The target is UPF0102 protein H0U67_09535, from Bacteria.

Target sequence: MSGKVLGDRGEEIAARHLEVQGWTILHRNFRVGHREIDLVVRRDEVVAFVEVKTRAGLGYGHPLEAVTRRKRREIQQVASTWLDRHGHPSDLYRFDAIAVLLPAGGPPVVEHVEDAWRVGF

Starting nanobody, numbered sequentially along the chain: EVQLVESGGGLVQPGGSLTLSCAASGFTGSIFLMAWYRQAPGKKRELVAGIIRTGKISYMDSVKGRFTISRDNAKNSVYLQMNSLRAEDTAVYYCATLLVSDDFFGDVWGQGTLVTVSS

Backbone model:
């Protein structure tokens, strides 16, 4: 399975998981320039900008991998553009991370870390 | 460090008025949202009014026509004019902002200011 196919599979699983948990998908792969946000989702008054990380096998890792300050800045600028186009004064906004683990034997495991960039996960 | 300084709370009679103020300081970047929330004892915190940098405003239904939110971008301040106050407006009022900068993205909250509406 190629890295692109693995990542697309993981994003599909993450989106389905979020929908089952009551989130509405507002955008997939929202792009500004060469950076993108994997998912933008809403539930009640919370809008989350979501980074999806997919791992095959039984590997361990936190969704909060080291992200360079430059990469974080670029992603936050994409979110700022989204806010100017689609933001609403009654909503709260945050960054979340989702790890999708695809073990060889068993169903996908989804770990959702809320406010991941602010809380150090 | 980002700080929000709230003022203007106090004791007021039903039908009276108060103005809440909140000033944000200690940051680089921009403030997208400035908002007031309130929490009465035993209740969930709720949005009272919010204003985003494009000028769009939202009010909770029960305060429409009585409360007015405004922001002063030069002072990084948000105001809530509260008129025709009622006993059910009694709560701790919190200033909240969404700050977007190179090294910070998230809500910043004030400590809260108590508003008591009582005869």
């Amino acid at each position: 399975m190629s890295g692109k196919v693995l990542g697309d599979r993981g994003e599909e699983i993450a989106a389905r998981h979020l929908e089952v948990q009551g989130w509405t998908i507002l955008h997939r792969n929202f792009r500004v320039g060469h950076r993108e946000i994997d998912l933008v989702v809403r539930r009640d008054e919370v809008v989350a900008f979501v980074e999806v990380k997919t791992r095959a096998g039984l590997g361990y890792g936190h969704p909060l991998e080291a992200v360079t300050r430059r990469k974080r800045r670029e992603i936050q600028q994409v979110a700022s553009t989204w806010l100017d186009r689609h933001g609403h004064p009654s909503d709260l906004y945050r960054f979340d991370a989702i790890a999708v683990l695809l073990p060889a034997g068993g169903p996908p495991v989804v770990e959702h870390v809320e406010d991941a960039w602010r809380v150090g996960f | 460090e980002v700080q929000l300084v709230e003022s203007g709370g106090g004791l007021v009679q039903p039908g009276g008025s108060l103005t809440l103020s909140c000033a944000a300081s200690g940051f680089t970047g921009s403030i997208f949202l400035m908002a007031w929330y309130r929490q009465a004892p035993g209740k969930k915190r709720e949005l009272v009014a919010g204003i985003i940098r494009t000028g769009k405003i939202s009010y909770m239904d029960s305060v429409k026509g009585r409360f007015t939110i405004s922001r002063d971008n030069a002072k990084n301040s948000v105001y809530l004019q509260m008129n025709s106050l009622r006993a059910e407006d009694t709560a701790v009022y919190y200033c909240a902002t969404l700050l977007v900068s190179d090294d910070f993205f998230g809500d910043v909250w004030g400590q809260g200011t108590l508003v008591t509406v009582s005869s």

Nothing here has been measured: the structures and the effects on binding are all computed predictions.

What happens when the starting nanobody, our initial reference, receives F32Y+L33E+F105W?

Prediction: The variant is predicted to bind much worse. In the reference, binder F32 rests on target L83 and G87, binder L33 on target P89, and binder F105 among target F49, Q76, A79, L83, Y93, R94 and F95. The variant cannot be placed reliably, so its contacts are unknown. A charge beside the proline or an oversized ring in a largely hydrophobic pocket could each be responsible.

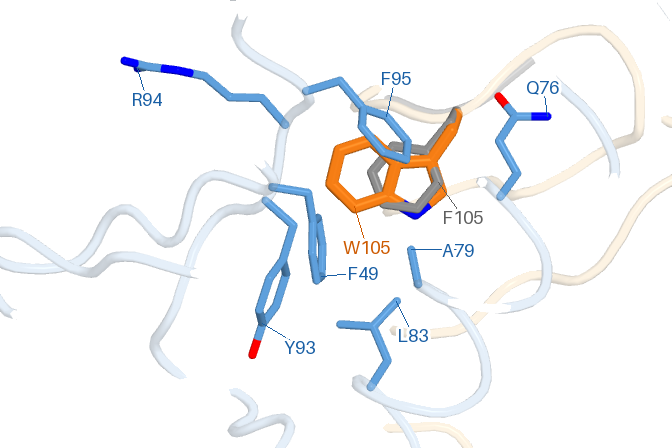
F105W laid onto the reference pose near target F49, Y93 and F95, with the old side chain gray, the new one orange and target residues blue. Throughout, dashed lines are the polar contacts of just the one model drawn; a bond that most other predictions lack is treated as absent in the text.

How does a smaller side chain, F105V, fare on its own?

Prediction: This mutation is expected to reduce affinity. Again no dependable arrangement of the complex emerges. Valine is hydrophobic but short, and probably cannot span the surface that phenylalanine covers around target F49, Y93 and F95. The reference keeps F105.

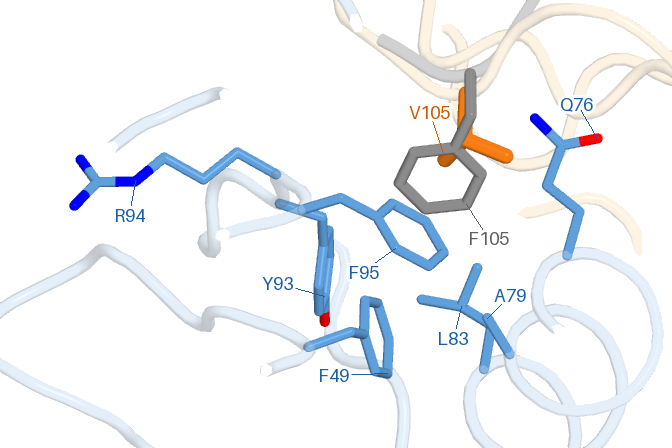
F105V among target F49, Q76, A79, L83, Y93, R94 and F95.

What does D107H do, further along CDR3?

Prediction: Predicted binding is greatly improved. Binder D107 only grazes target L92 and Y93, whereas histidine lies against both and hydrogen bonds to the Y93 backbone. A ring that offers both a flat face and a polar group seems to suit this strand. Although binder F105 loses contact with target A79, the variant becomes the reference.

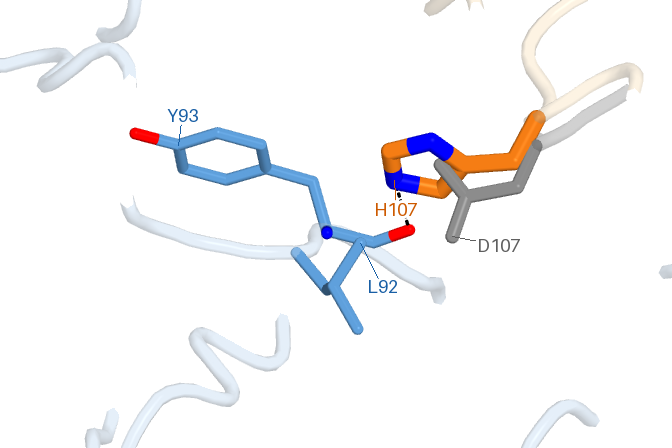
D107H beside target L92 and Y93.

With H107 in place, what follows from removing a charge with D102Q?

Prediction: Predicted binding is essentially unchanged. Aspartate and glutamine both lean against target R73, and neither forms a salt bridge with it here, which suggests that the charge contributes little in this reference. D102 is retained in the binder.

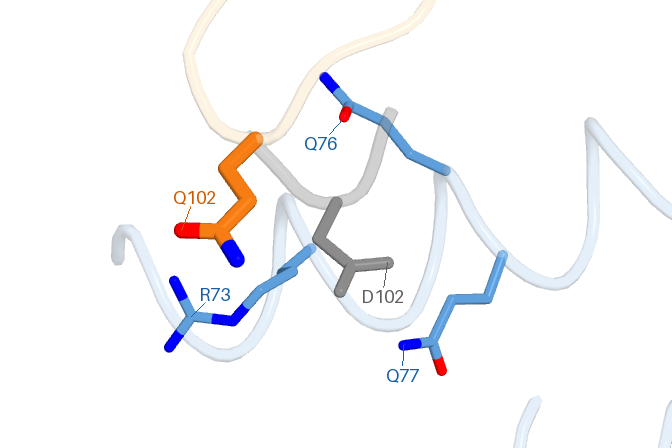
D102Q with target R73, Q76 and Q77.

What if all three CDRs gain bulk through F32Y+G50L+V100I?

Prediction: The combination is predicted to weaken binding sharply, and the reference stands. Binder Y32 keeps the contact with target L83, reaches S80 and D84, and hydrogen bonds to L83 and D84. Binder L50 settles against target P89 and binder I100 against target Q76, where the old residues hardly met the target. Meanwhile binder L33 and I52 lose target P89, and binder L47 shifts onto it from S90. The new leucine may crowd its neighbours, though its effect is not isolated. New contacts can come at the expense of existing ones.

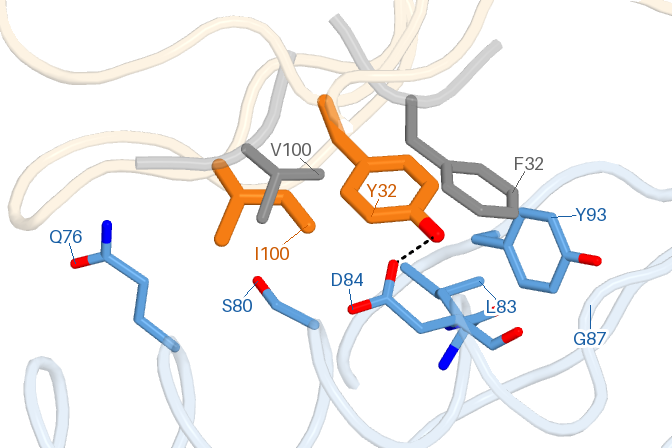
F32Y and V100I near target Q76, S80, L83 and D84.

How does the same tyrosine fare in different company, as F32Y+I52L+H107Y?

Prediction: This variant is predicted to bind worse and is set aside. Binder Y32 adds a hydrogen bond to target S80, and binder L52 extends from target P89 to G87 and H88. Binder Y107 preserves the histidine's packing and backbone hydrogen bond, while binder F105 trades target Q76 and L83 for W117. These contacts reveal no clear culprit.

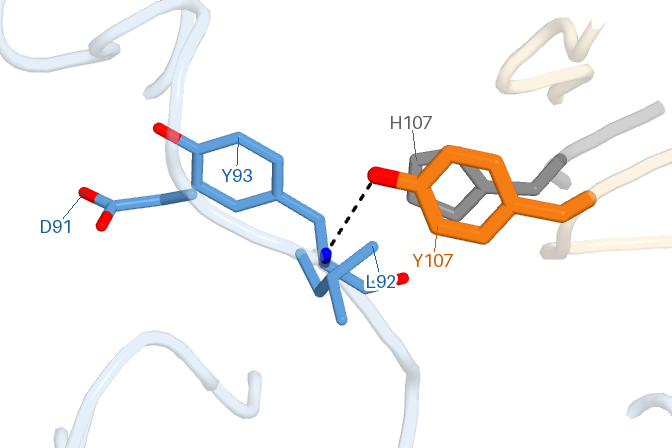
H107Y beside target D91, L92 and Y93.

What is the effect of a small polar residue, H107S?

Prediction: Predicted binding is reduced. Serine gives up the packing against target L92 and Y93 and the hydrogen bond to the Y93 backbone, and its own backbone bonds to target R118 instead. Contacts gained elsewhere, including binder Y37 on target L92, apparently do not compensate. This single mutation supports the value of a ring at binder position 107, and histidine stays.

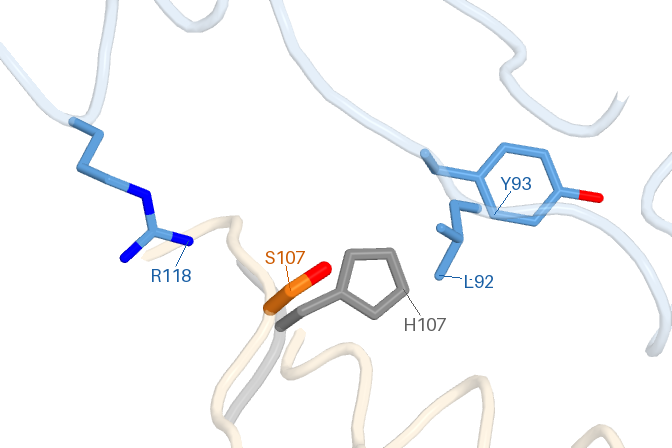
H107S with target L92, Y93 and R118.

Where does I52L+D102P+H107D leave the design?

Prediction: These mutations are expected to reduce affinity, and none is kept. Binder L52 again spreads across target G87, H88 and P89, but binder P102 only skims target R73, where aspartate was packed. Binder D107 leaves target L92 and Y93 for a salt bridge with R118. Losing the strand contact is a plausible cost, consistent with the serine variant, although the other mutations may contribute.

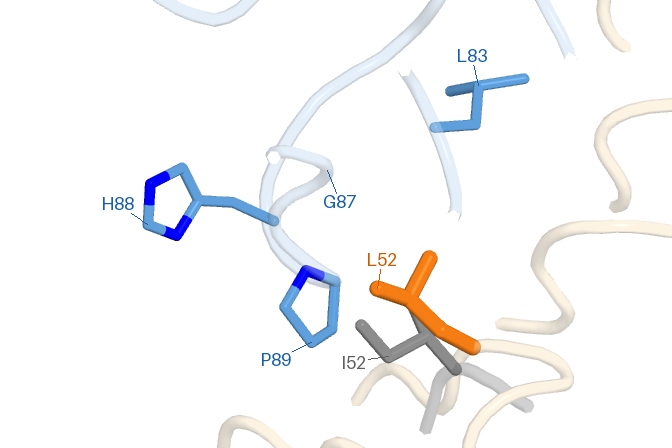
I52L near target L83, G87, H88 and P89.

What happens when S58P puts a proline in CDR2?

Prediction: The mutation is predicted to weaken binding greatly. Both serine and proline touch target P89, so that contact alone explains little. Nearby, binder L47 moves from target S90 to P89, and binder Y37 gains a hydrogen bond to the target P89 backbone. Proline restricts backbone geometry and lacks an amide hydrogen, so it may distort the binder surface that holds this target loop. Serine remains.

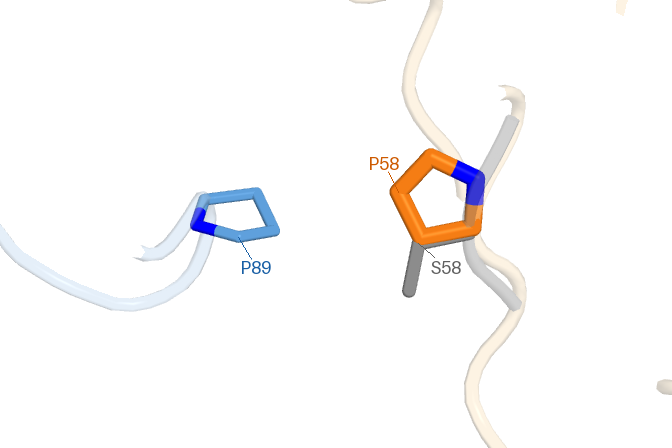
S58P beside target P89, with the old binder laid onto the new pose.

And if an aromatic ring replaces a charge, as in R53F?

Prediction: The variant is predicted to bind worse. Binder R53 forms a salt bridge with target D84 and a hydrogen bond to S80. Phenylalanine can make neither, and merely brushes target S80 and L83. This polar part of the helix appears to prefer a charged partner, and the reference keeps its arginine.

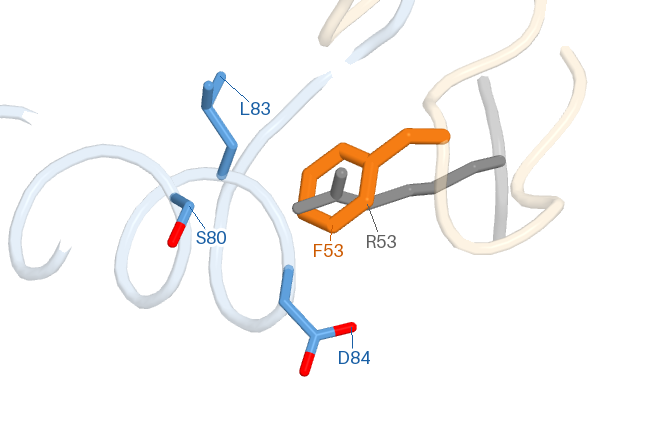
R53F facing target S80, L83 and D84.

What should we expect from F32Y+I52R+D102T?

Prediction: Predicted binding is strongly reduced, leaving the reference as it is. Binder Y32 adds a hydrogen bond to the target L83 backbone, and binder T102 stays on target R73 while its backbone bonds to R72. At binder position 52, packing against target P89 gives way to a hydrogen bond with the G87 backbone. A long, charged side chain may fit poorly by that loop, but the three effects cannot be separated.

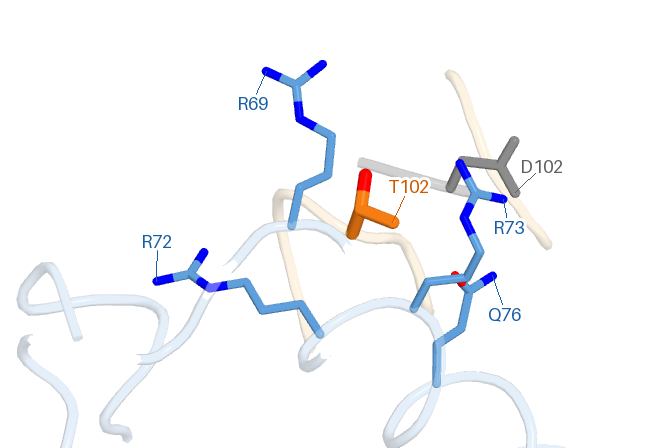
D102T with target R69, R72, R73 and Q76, the old binder laid onto the new pose.

How does the interface respond to K56E+I57M+L98W?

Prediction: A large drop in affinity is expected, so the variant is discarded. The CDR2 contacts change little: binder position 56 still meets target P89, and binder position 57 remains marginal. Binder W98 keeps target Y93 but loses the leucine's contact with L83, and binder F105 loses target Y93 as binder F32 gains it. Tryptophan may disturb this hydrophobic cluster, though the charge reversal could also matter.

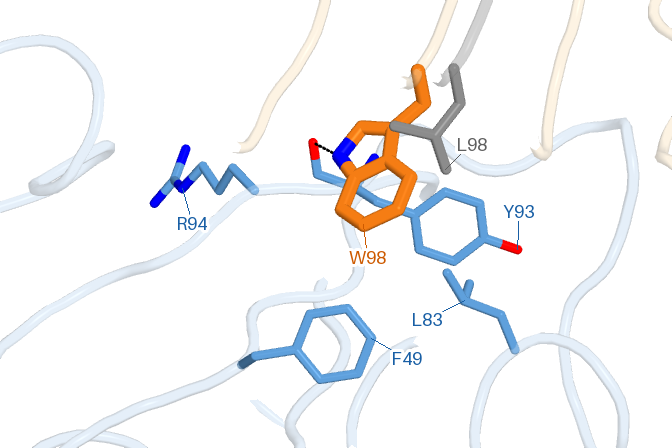
L98W among target F49, L83, Y93 and R94.

What comes of F32L+I52G+H107Y?

Prediction: This set is predicted to strengthen binding, and it becomes the reference. Binder L32 touches target S80 as well as L83, while binder G52 largely lets go of target P89. Binder Y107 keeps the histidine's contacts and adds a hydrogen bond to the target D91 backbone. Elsewhere, binder L33 gains target Y93 and binder K56 bonds to the target G87 backbone, although binder F105 loses target Q76 and L83. Since H107Y also appears in a variant predicted to bind worse, the credit belongs to the combination, whose smaller side chains may let the surfaces settle differently.

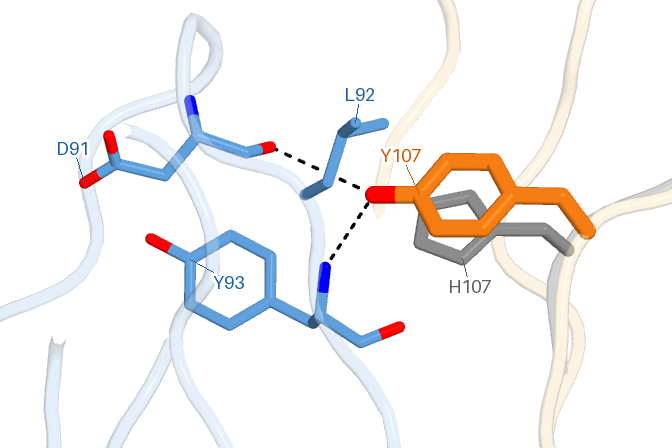
H107Y against target D91, L92 and Y93.

On this new reference, what does S101I do?

Prediction: It is expected to reduce affinity. The backbone of binder S101 hydrogen bonds to target Q76 and W117, whereas isoleucine scarcely reaches Q76. Its binder neighbour D102 also loses hydrogen bonds to target R72, Q76 and W117. A bulky, branched residue probably alters the loop shape that supports this network, so serine is kept.

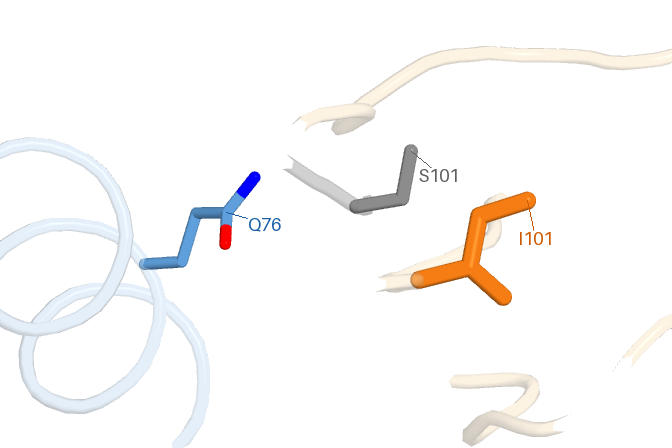
S101I next to target Q76.

What about a large aromatic residue in CDR1, L32W?

Prediction: The variant is predicted to bind far worse. Leucine sits on target S80 and L83, while tryptophan covers L83, G87 and H88 and hydrogen bonds to D84. In CDR3, however, binder S101 and D102 lose backbone hydrogen bonds to target W117 and R72 respectively, and in CDR1 binder L33 leaves target Y93. Accommodating the ring may shift the whole nanobody. Leucine stays.

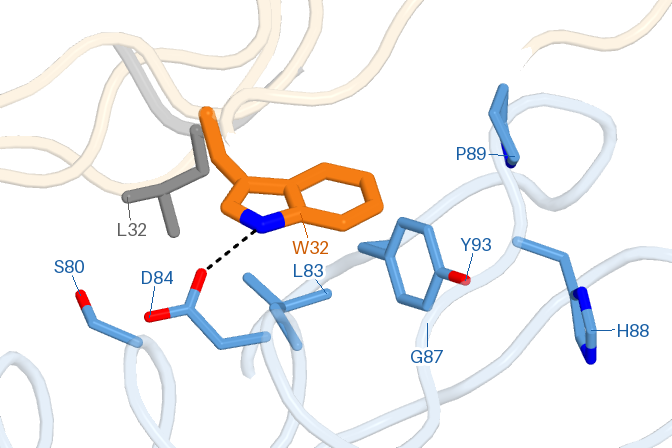
L32W near target S80, L83, D84, G87 and H88.

How does R53N+D102P+F104K compare with the reference?

Prediction: Predicted binding is greatly reduced, and the mutations are dropped. Binder N53 lacks the salt bridge to target D84. Binder P102 rests on target R73 without the aspartate's salt bridges to R69 and R73 or its hydrogen bonds, and binder S101 loses its backbone bonds too. Binder position 104 stays at the fringe of target W117. The loss of polar pairing at both sites is a likely explanation.

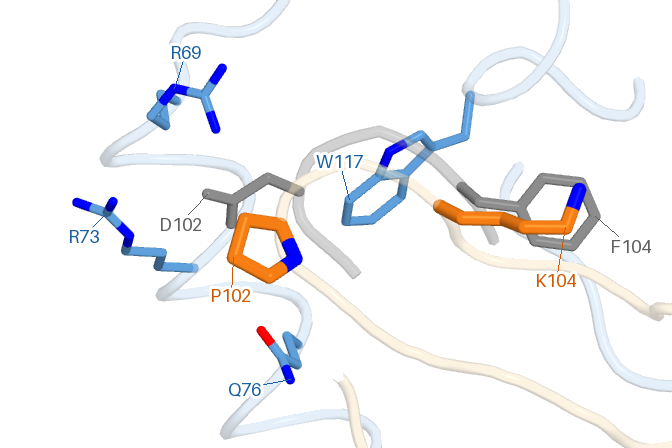
D102P and F104K with target R69, R73, Q76 and W117.

What results from the aliphatic side chains of G50M+S58I+Y107I?

Prediction: Together they are predicted to weaken binding severely, so the reference holds. There, binder G50 lies just within reach of target P89, binder S58 meets target P89 and S90, and binder Y107 bonds to the backbone of target D91 and Y93. The variant yields no trustworthy binding geometry. An isoleucine side chain cannot form hydrogen bonds, and added bulk may crowd the target loop, but either cause is conjecture.

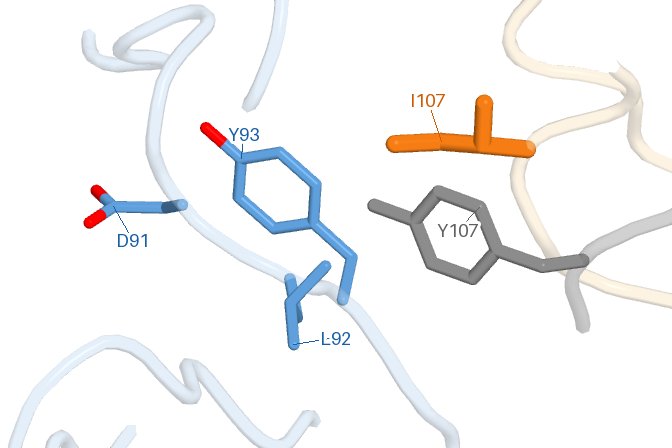
Y107I beside target D91, L92 and Y93.

The best design overall carries F32L+I52G+D107Y relative to the start, with position 107 passing through histidine, and is predicted to bind much better than the starting nanobody.

Final sequence: EVQLVESGGGLVQPGGSLTLSCAASGFTGSILLMAWYRQAPGKKRELVAGIGRTGKISYMDSVKGRFTISRDNAKNSVYLQMNSLRAEDTAVYYCATLLVSDDFFGYVWGQGTLVTVSS

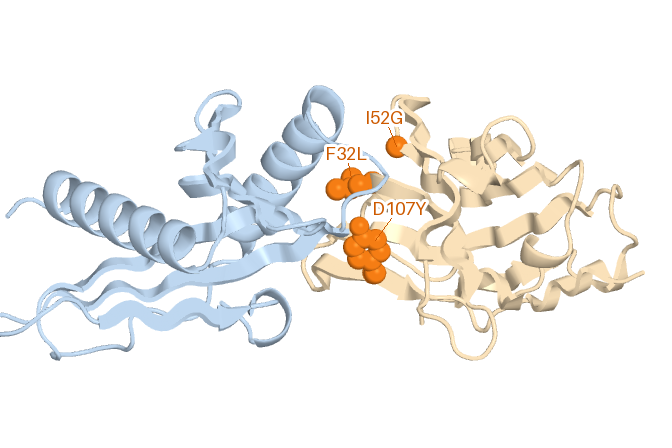
The final complex, with the target pale blue, the binder pale orange and the side chains that differ from the start as orange spheres.

What, then, does this target want from a binder? The predictions favor rings at two CDR3 positions. Binder F105 sits among target F49, A79, R94, F95 and W117, and valine is a poor substitute for it. Binder position 107 does best with a ring that can hydrogen bond, histidine or tyrosine, lying along target L92 and Y93. Binder L33 and L98 add hydrophobic contact with that same target tyrosine.

Along the target helix, the predictions favor polar partners: binder R53 for target D84, and a small binder S101 whose backbone reaches target Q76 and W117. In the final model, binder D102 pairs with target R69 and R73, and binder D103 with target R69, although glutamine serves about as well at binder position 102 in an earlier reference.

Around target L83 and the P89 loop, they favor modest side chains, as in binder L32, G50, G52 and S58. The clearest things to avoid in the binder are tryptophan at 32, phenylalanine at 53, proline at 58, isoleucine at 101, and serine or aspartate at 107. Tyrosine at 32, proline at 102 and extra bulk at 50 or 98 are also suspect, though they are seen only alongside other mutations.